Mutating a minibinder against phosphopantetheine adenylyltransferase

The target was phosphopantetheine adenylyltransferase, an enzyme of coenzyme A biosynthesis, from an unclassified gammaproteobacterium. Its site was a hydrophobic patch bordered by charged residues. Every structure and binding effect described here was predicted by computation, not measured.

Target sequence: MKEKAMYPGSFDPFTKGHEDIVRRISNFFSEVIISVVDKPNKKILFSTKERVEMIESIFDDLPKIKVISYKGLTASFAKNNNISVMIRGIRSISDYEYEYDLAALNKQIAPNIETIFLSTSEKYKSISSSHVKELALLDGDVSKFLHPTVASKLVEKLGQINEN

Starting binder, 83 residues: DEEEDEQRVQDLVDIVLAFVRIVQRRGGQGTEELIAQIKYIVELAVKIAENSNSKFIKRLVRLLLRFLRRNGFDFGIHLHHHH

The two are predicted to dock like this:
């Protein structure tokens, strides 16, 4: 049986860089779970429900892509869902150092999980959710960094904040 | 293009290495399909390397094949050298 992968993150919002990683690996797994972390005390622009729904709309064409929110330890979620591979995206050397340390901790909690670190493609290497939100706050064009549905939701969300 | 092919081959190698570690940890139970998947991915990587002028891609695939043979994953796959 083909292995199941997970791709965990906050995805606030999900970017074309995140989408690139998912589409690059999807053919090699029976299922890919895009795992939206639900951290109730963290400052997040989009609710967990909003983030899940936006991501689901991007992958309507790929039924093997599932989008699930979770609370608590990422490694516990992976173990409870029979995940054998965890995917992490890397944009920089500092990302790698952090992600390597986290993978070592996750391995202690769930020893049967292998972590793969994928480099963001050159096309999307400078993209982060934080940079995209900052660009949008300055009335910059986000269309090259975000799926059209996500871009529209970001502008709408920021417009609501300004009205309040 | 060459950058895109390099990215693809690096991804394929990383996936193969993770799958090899899973097979080794499980000791053969429930791994026959995973071993077949490893072979498929290796064949993709070799195909890219055979159609590429990139010395980096060809070297990376040769190292992958050597690693696989040393670790008991000898699929009889060879990188055909045309140059």

Binder helices 1 and 2 covered target F28, F29, V85 and I116. Around them, binder D11 formed a salt bridge with target R24, binder R21 and R25 with target E114, and binder R26 with target E3. All mutations below were in the binder, each trial building on the best design so far, the incumbent.

Trial 1 made T31->V at a loop residue with no stable target contact. The predicted effect was neutral, and the starting design stayed.

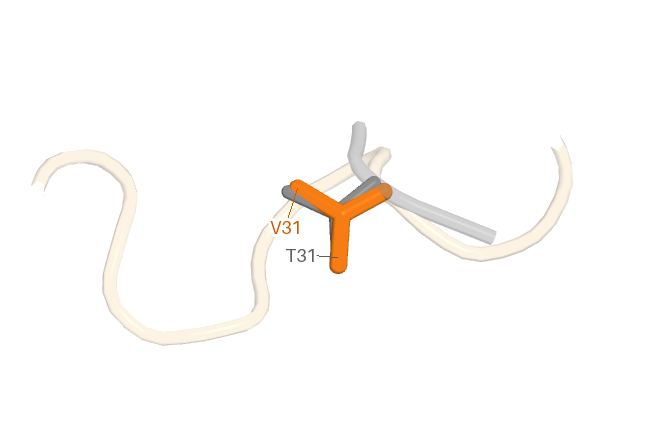
T31->V, with the old side chain gray and the new one orange; target residues, blue elsewhere, are too distant to appear. Each close-up shows one of several predicted models, with close polar atoms joined by dashes; the discussion ignores those that don't recur across predictions.

Trial 2 tried F19->W in helix 1, where phenylalanine lay against target E3, F29 and V85. The predicted loss was large. No reliable docking emerged, perhaps because the bigger indole did not fit.

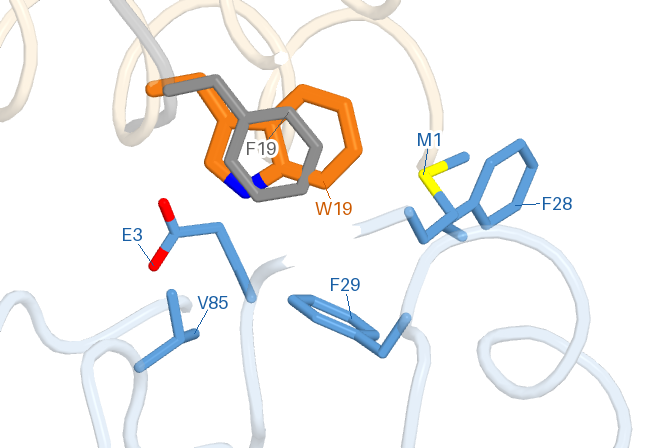
F19->W beside target M1, E3, F28, F29 and V85.

In trial 3, L34->Y replaced a helix 2 leucine resting on target E3. It was predicted to destabilize the complex severely. The binder's placement became uncertain, possibly through crowding by the ring.

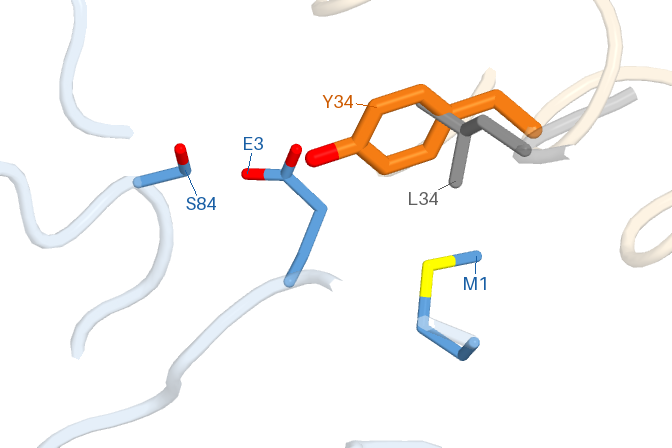
L34->Y with target M1, E3 and S84.

Trial 4 made L17->Y at a helix 1 position without lasting target contact. This gave a predicted gain and became the incumbent. Tyrosine did not engage the target either, so contacts do not explain it.

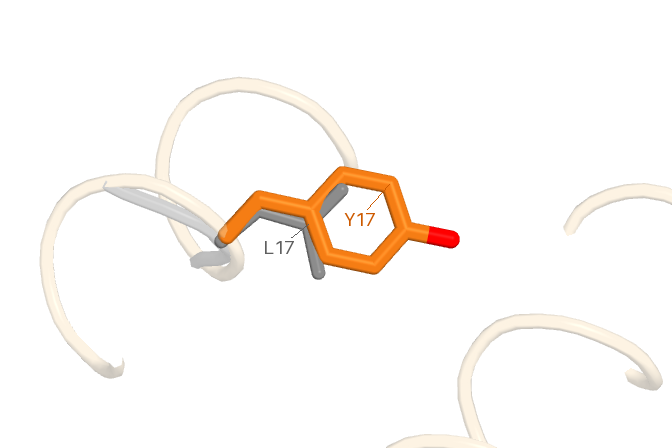
L17->Y, with no target residue nearby.

Trial 5 tested F19->L, removing the ring that touched target E3 and F29. The predicted effect was strongly negative, and no dependable pose remained. Together with the tryptophan result, this suggests a spot matched to phenylalanine's size and shape.

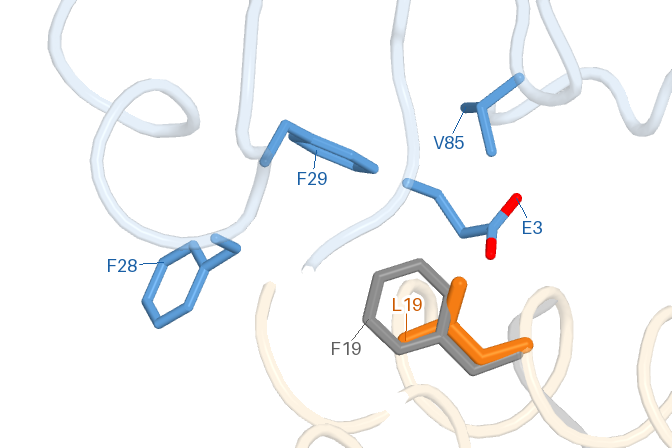
F19->L beside target E3, F28, F29 and V85.

Trial 6 combined L12->M, R21->Y, I22->N and E33->Y. The leucine had touched target F28, the arginine and isoleucine target E114, and the glutamate had hydrogen-bonded to the backbone of target M1. A large predicted loss followed, with no trustworthy pose. Removing the arginine's salt bridge may have contributed, but no mutation was isolated.

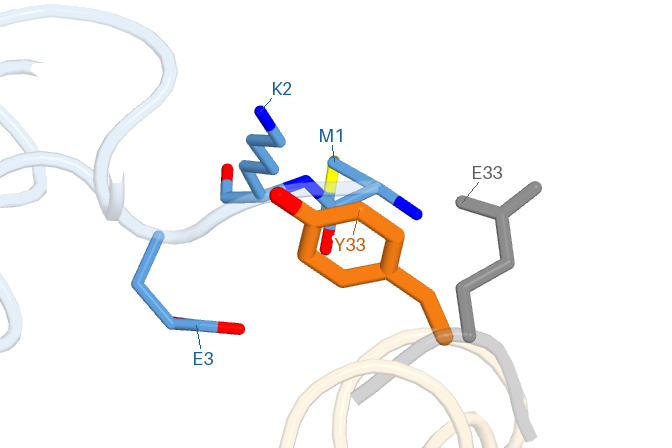
E33->Y, overlaid on the earlier pose, with target M1, K2 and E3.

Trial 7 made Q7->L in helix 1, where glutamine leaned on target R24. It was predicted to stabilize the complex and was kept. Leucine retained that contact and added target S121. A nonpolar side chain probably suited the aliphatic stretch of the arginine.

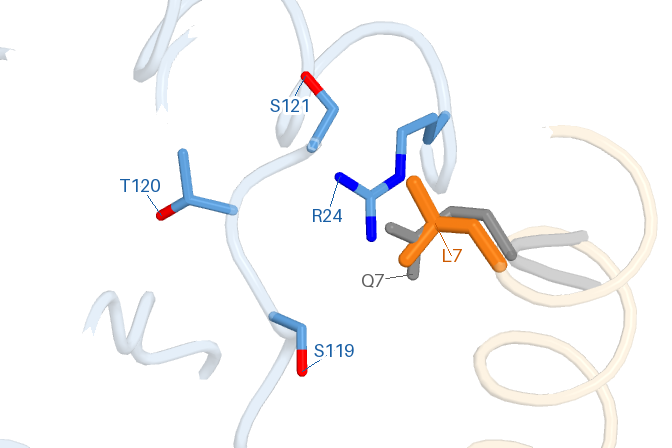
Q7->L with target R24, S119, T120 and S121.

Trial 8 brought E3->L, D14->Y, E33->K and L34->K. Binder E3 had grazed target E122, and binder D14 target I116, F117 and L118, while the other two sat on target M1 and E3. The predicted effect was negative. Binder K34 gained a salt bridge to target E3 and a hydrogen bond to the target M1 backbone, but binder K33 barely reached that methionine, and binder I22 left target S84. The new polar contacts apparently did not repay the losses.

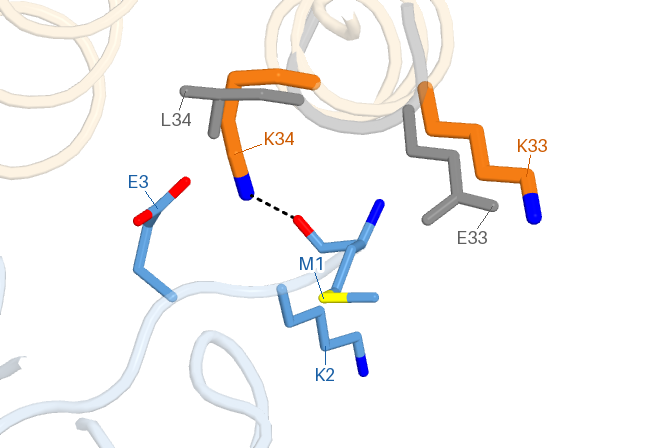
L34->K and E33->K with target M1, K2 and E3.

Trial 9, F75->L, altered a loop residue outside the interface. Predicted binding hardly moved, and the incumbent stood. Leucine likewise found no stable partner.

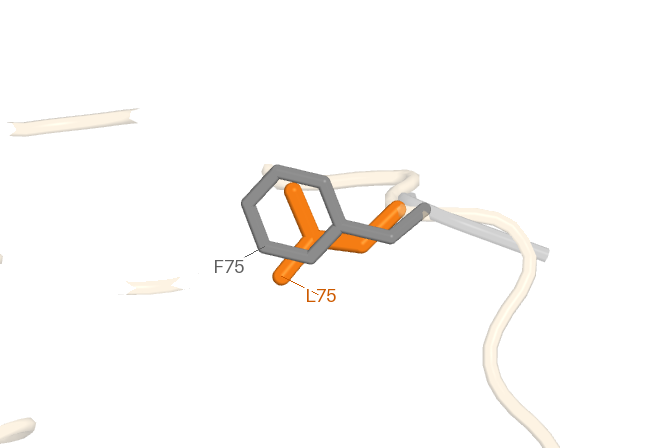
F75->L, with no target residue in range.

Trial 10 joined E3->D, L7->F, D14->Q and L34->F. Binder L7 had contacted target R24 and S121, binder L34 had contacted target E3, and the two acids had only brushed the surface. The set produced a large predicted loss. Binder F7 touched target S119 and S121 but not R24, and binder F34 added target M1, while binder Q37 lost its hydrogen bond to the target F28 backbone. The two rings may have shifted the helices, though blame cannot be divided.

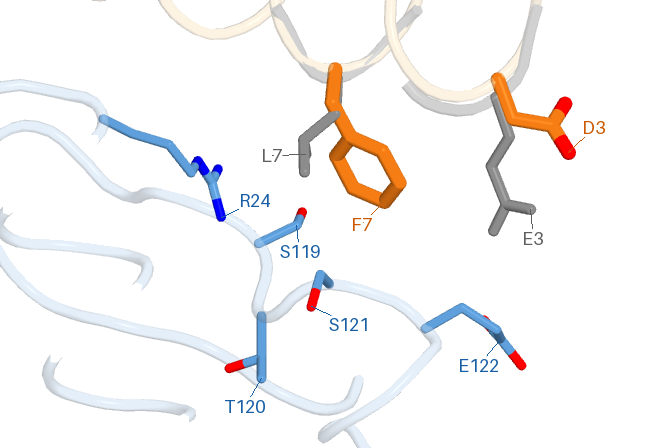
L7->F and E3->D with target R24, S119, T120, S121 and E122.

Trial 11 made D14->S, F19->L, R25->P and E33->K. Binder R25 had engaged target P111, N112 and E114, binder F19 target E3 and F29, and binder E33 target M1, while the aspartate made glancing contacts. These mutations were predicted to destabilize the complex greatly. Proline kept none of the arginine's contacts, leucine only grazed target E3, and lysine lacked the backbone hydrogen bond. F19->L had already been costly alone, and proline probably disturbed the helix too.

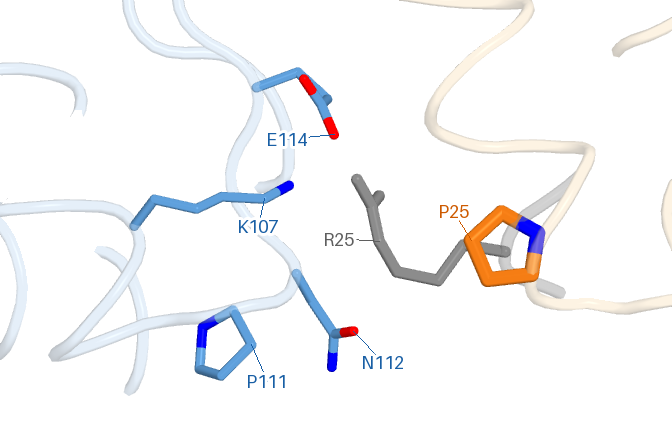
R25->P with target K107, P111, N112 and E114.

In trial 12, E50->D shortened a helix 2 residue with no regular target partner. Neither gain nor loss was predicted, and it was dropped. Aspartate kept the charge and stayed off the interface.

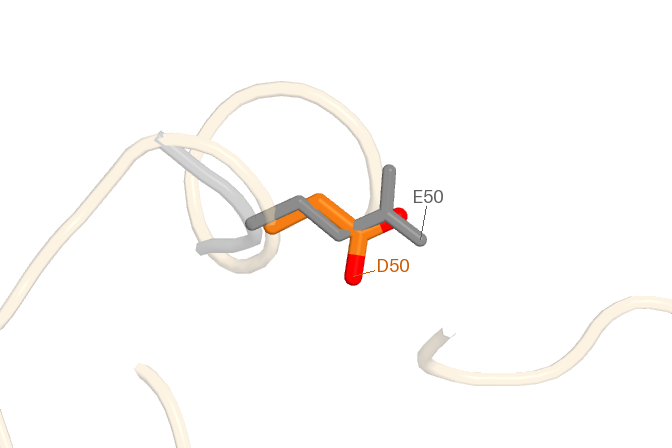
E50->D, with no target residue nearby.

Trial 13 tried Q24->L at a helix 1 position lacking persistent target contact. The predicted effect was negligible, so glutamine stayed. Binder R25 lost its hydrogen bond to the target P111 backbone, suggesting that this bond mattered little.

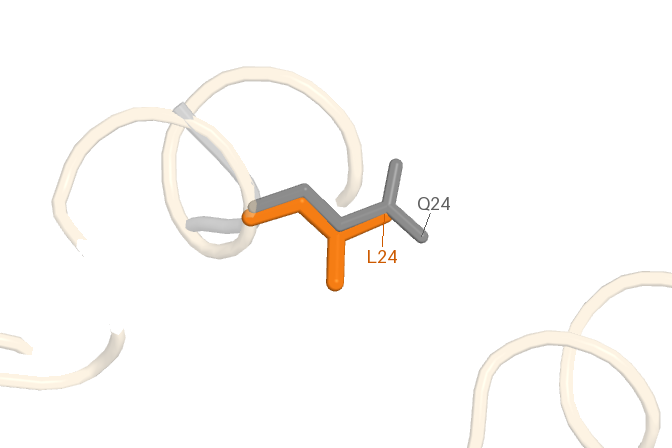
Q24->L, with the target too distant to draw.

Trial 14 made L60->Q in helix 3, outside the interface. Predicted binding was about level, leaving the incumbent in place. Glutamine did not engage the target either.

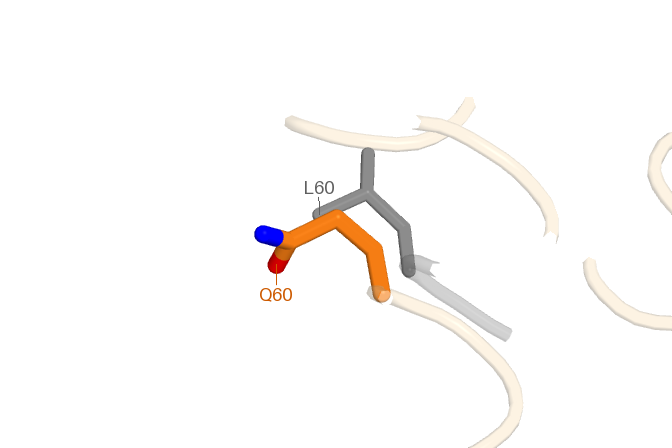
L60->Q, with no target residue in range.

Trial 15 combined D14->A, I57->A, R70->K and D74->N. Only binder D14 had reached the target, lightly, at I116, F117 and L118, while the others lay in helix 3 or a loop. The predicted effect was positive, and all four were carried forward. Binder A14 still brushed target I116 and L118, binder I15 gained target F29, and binder A18 eased away from target I116. A small, helix-favoring residue may suit that hydrophobic strand better than an acid. However, the mutation was never isolated, and other uncharged replacements there had appeared in losing sets.

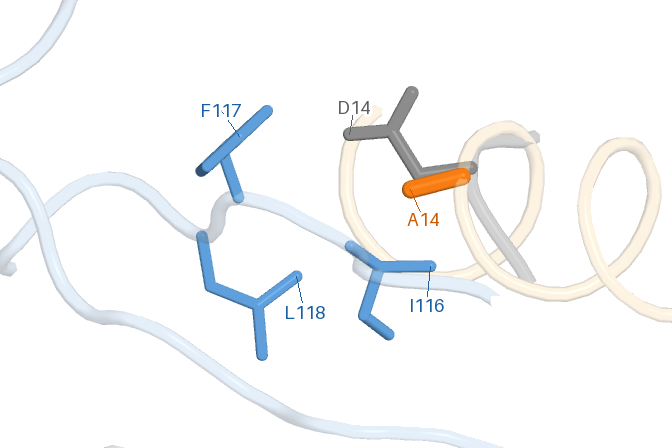
D14->A beside target I116, F117 and L118.

Trial 16 made L7->I, L12->V, I22->K and I41->H. Binder L7 had touched target R24, S119 and S121, binder I22 target S84 and E114, and the other two target F28. The result was a large predicted loss. Lysine added a salt bridge to target E3 and a hydrogen bond to target S84, and valine and histidine still met target F28. Yet binder I15, F19 and L44 lost target I25, V85 and F28, respectively. Poorer hydrophobic packing probably outweighed the polar additions.

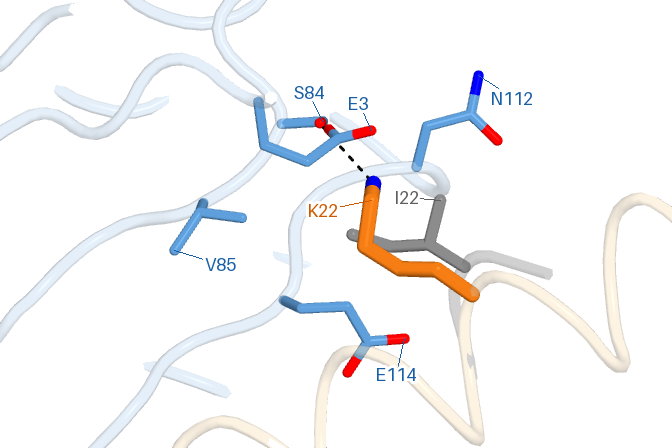
I22->K with target E3, S84, V85, N112 and E114.

Trial 17 repeated F75->L, still outside the interface, on the newer incumbent. Again predicted binding was essentially unchanged, and the mutation was not kept.

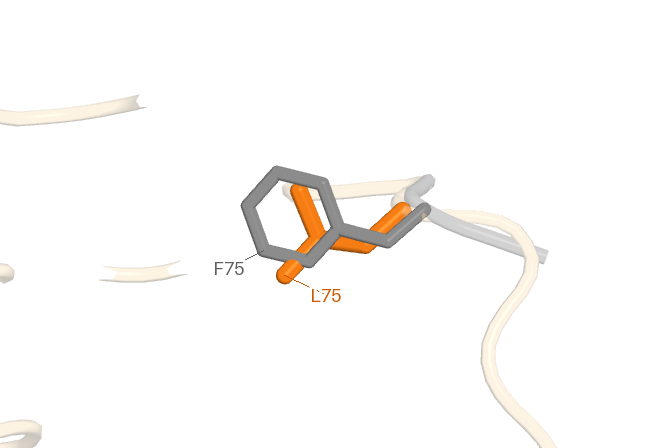
F75->L, again with no target residue nearby.

Trial 18 tested A18->D in helix 1, where alanine lightly touched target V85, E114 and I116. The predicted effect was strongly negative, and the binder could not be placed reliably. The likely cause was a carboxylate forced between hydrophobic residues and next to another acid.

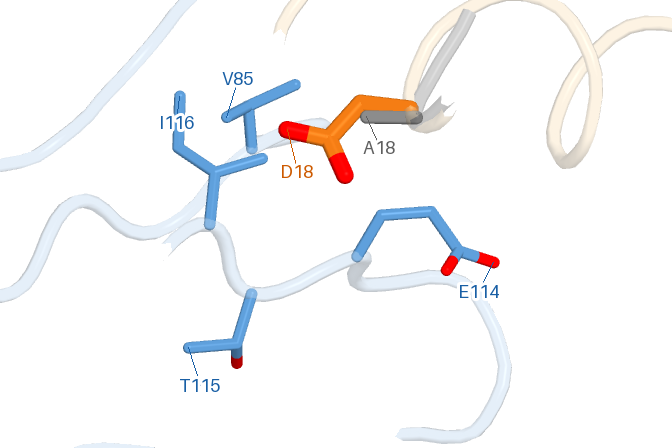
A18->D, overlaid on the earlier pose, with target V85, E114, T115 and I116.

The best design came from trial 15 and carried Q7->L, D14->A, L17->Y, I57->A, R70->K and D74->N. It showed a large predicted gain over the start, with a confidently modelled interface.

Final sequence: DEEEDELRVQDLVAIVYAFVRIVQRRGGQGTEELIAQIKYIVELAVKIAENSNSKFAKRLVRLLLRFLRKNGFNFGIHLHHHH

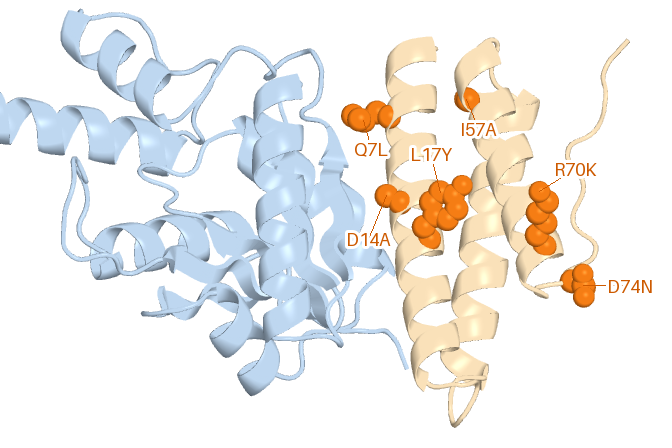
The final complex, with the target pale blue, the binder pale orange and the mutated side chains as orange spheres.

For this target, the predictions favored a closely fitted hydrophobic center: binder L12, I15, I41 and L44 around target F28, and binder F19 against target F29 and V85. At the edges they favored leucine at binder positions 7 and 34 and a small residue at 18, possibly also at 14. Binder Y17 helped for reasons the contacts did not reveal. The best design also kept binder D11 opposite target R24, arginines opposite target E114 and E3, and binder E33 and Q37 bonded to the target backbone, though none of these was tested alone.

The predictions argued against resizing binder F19, or placing tyrosine at binder position 34 or an acid at 18. Less directly, they disfavored polar replacements for binder I22 and I41, and proline in helix 1. Extra salt bridges brought no predicted gain when packing was lost alongside them.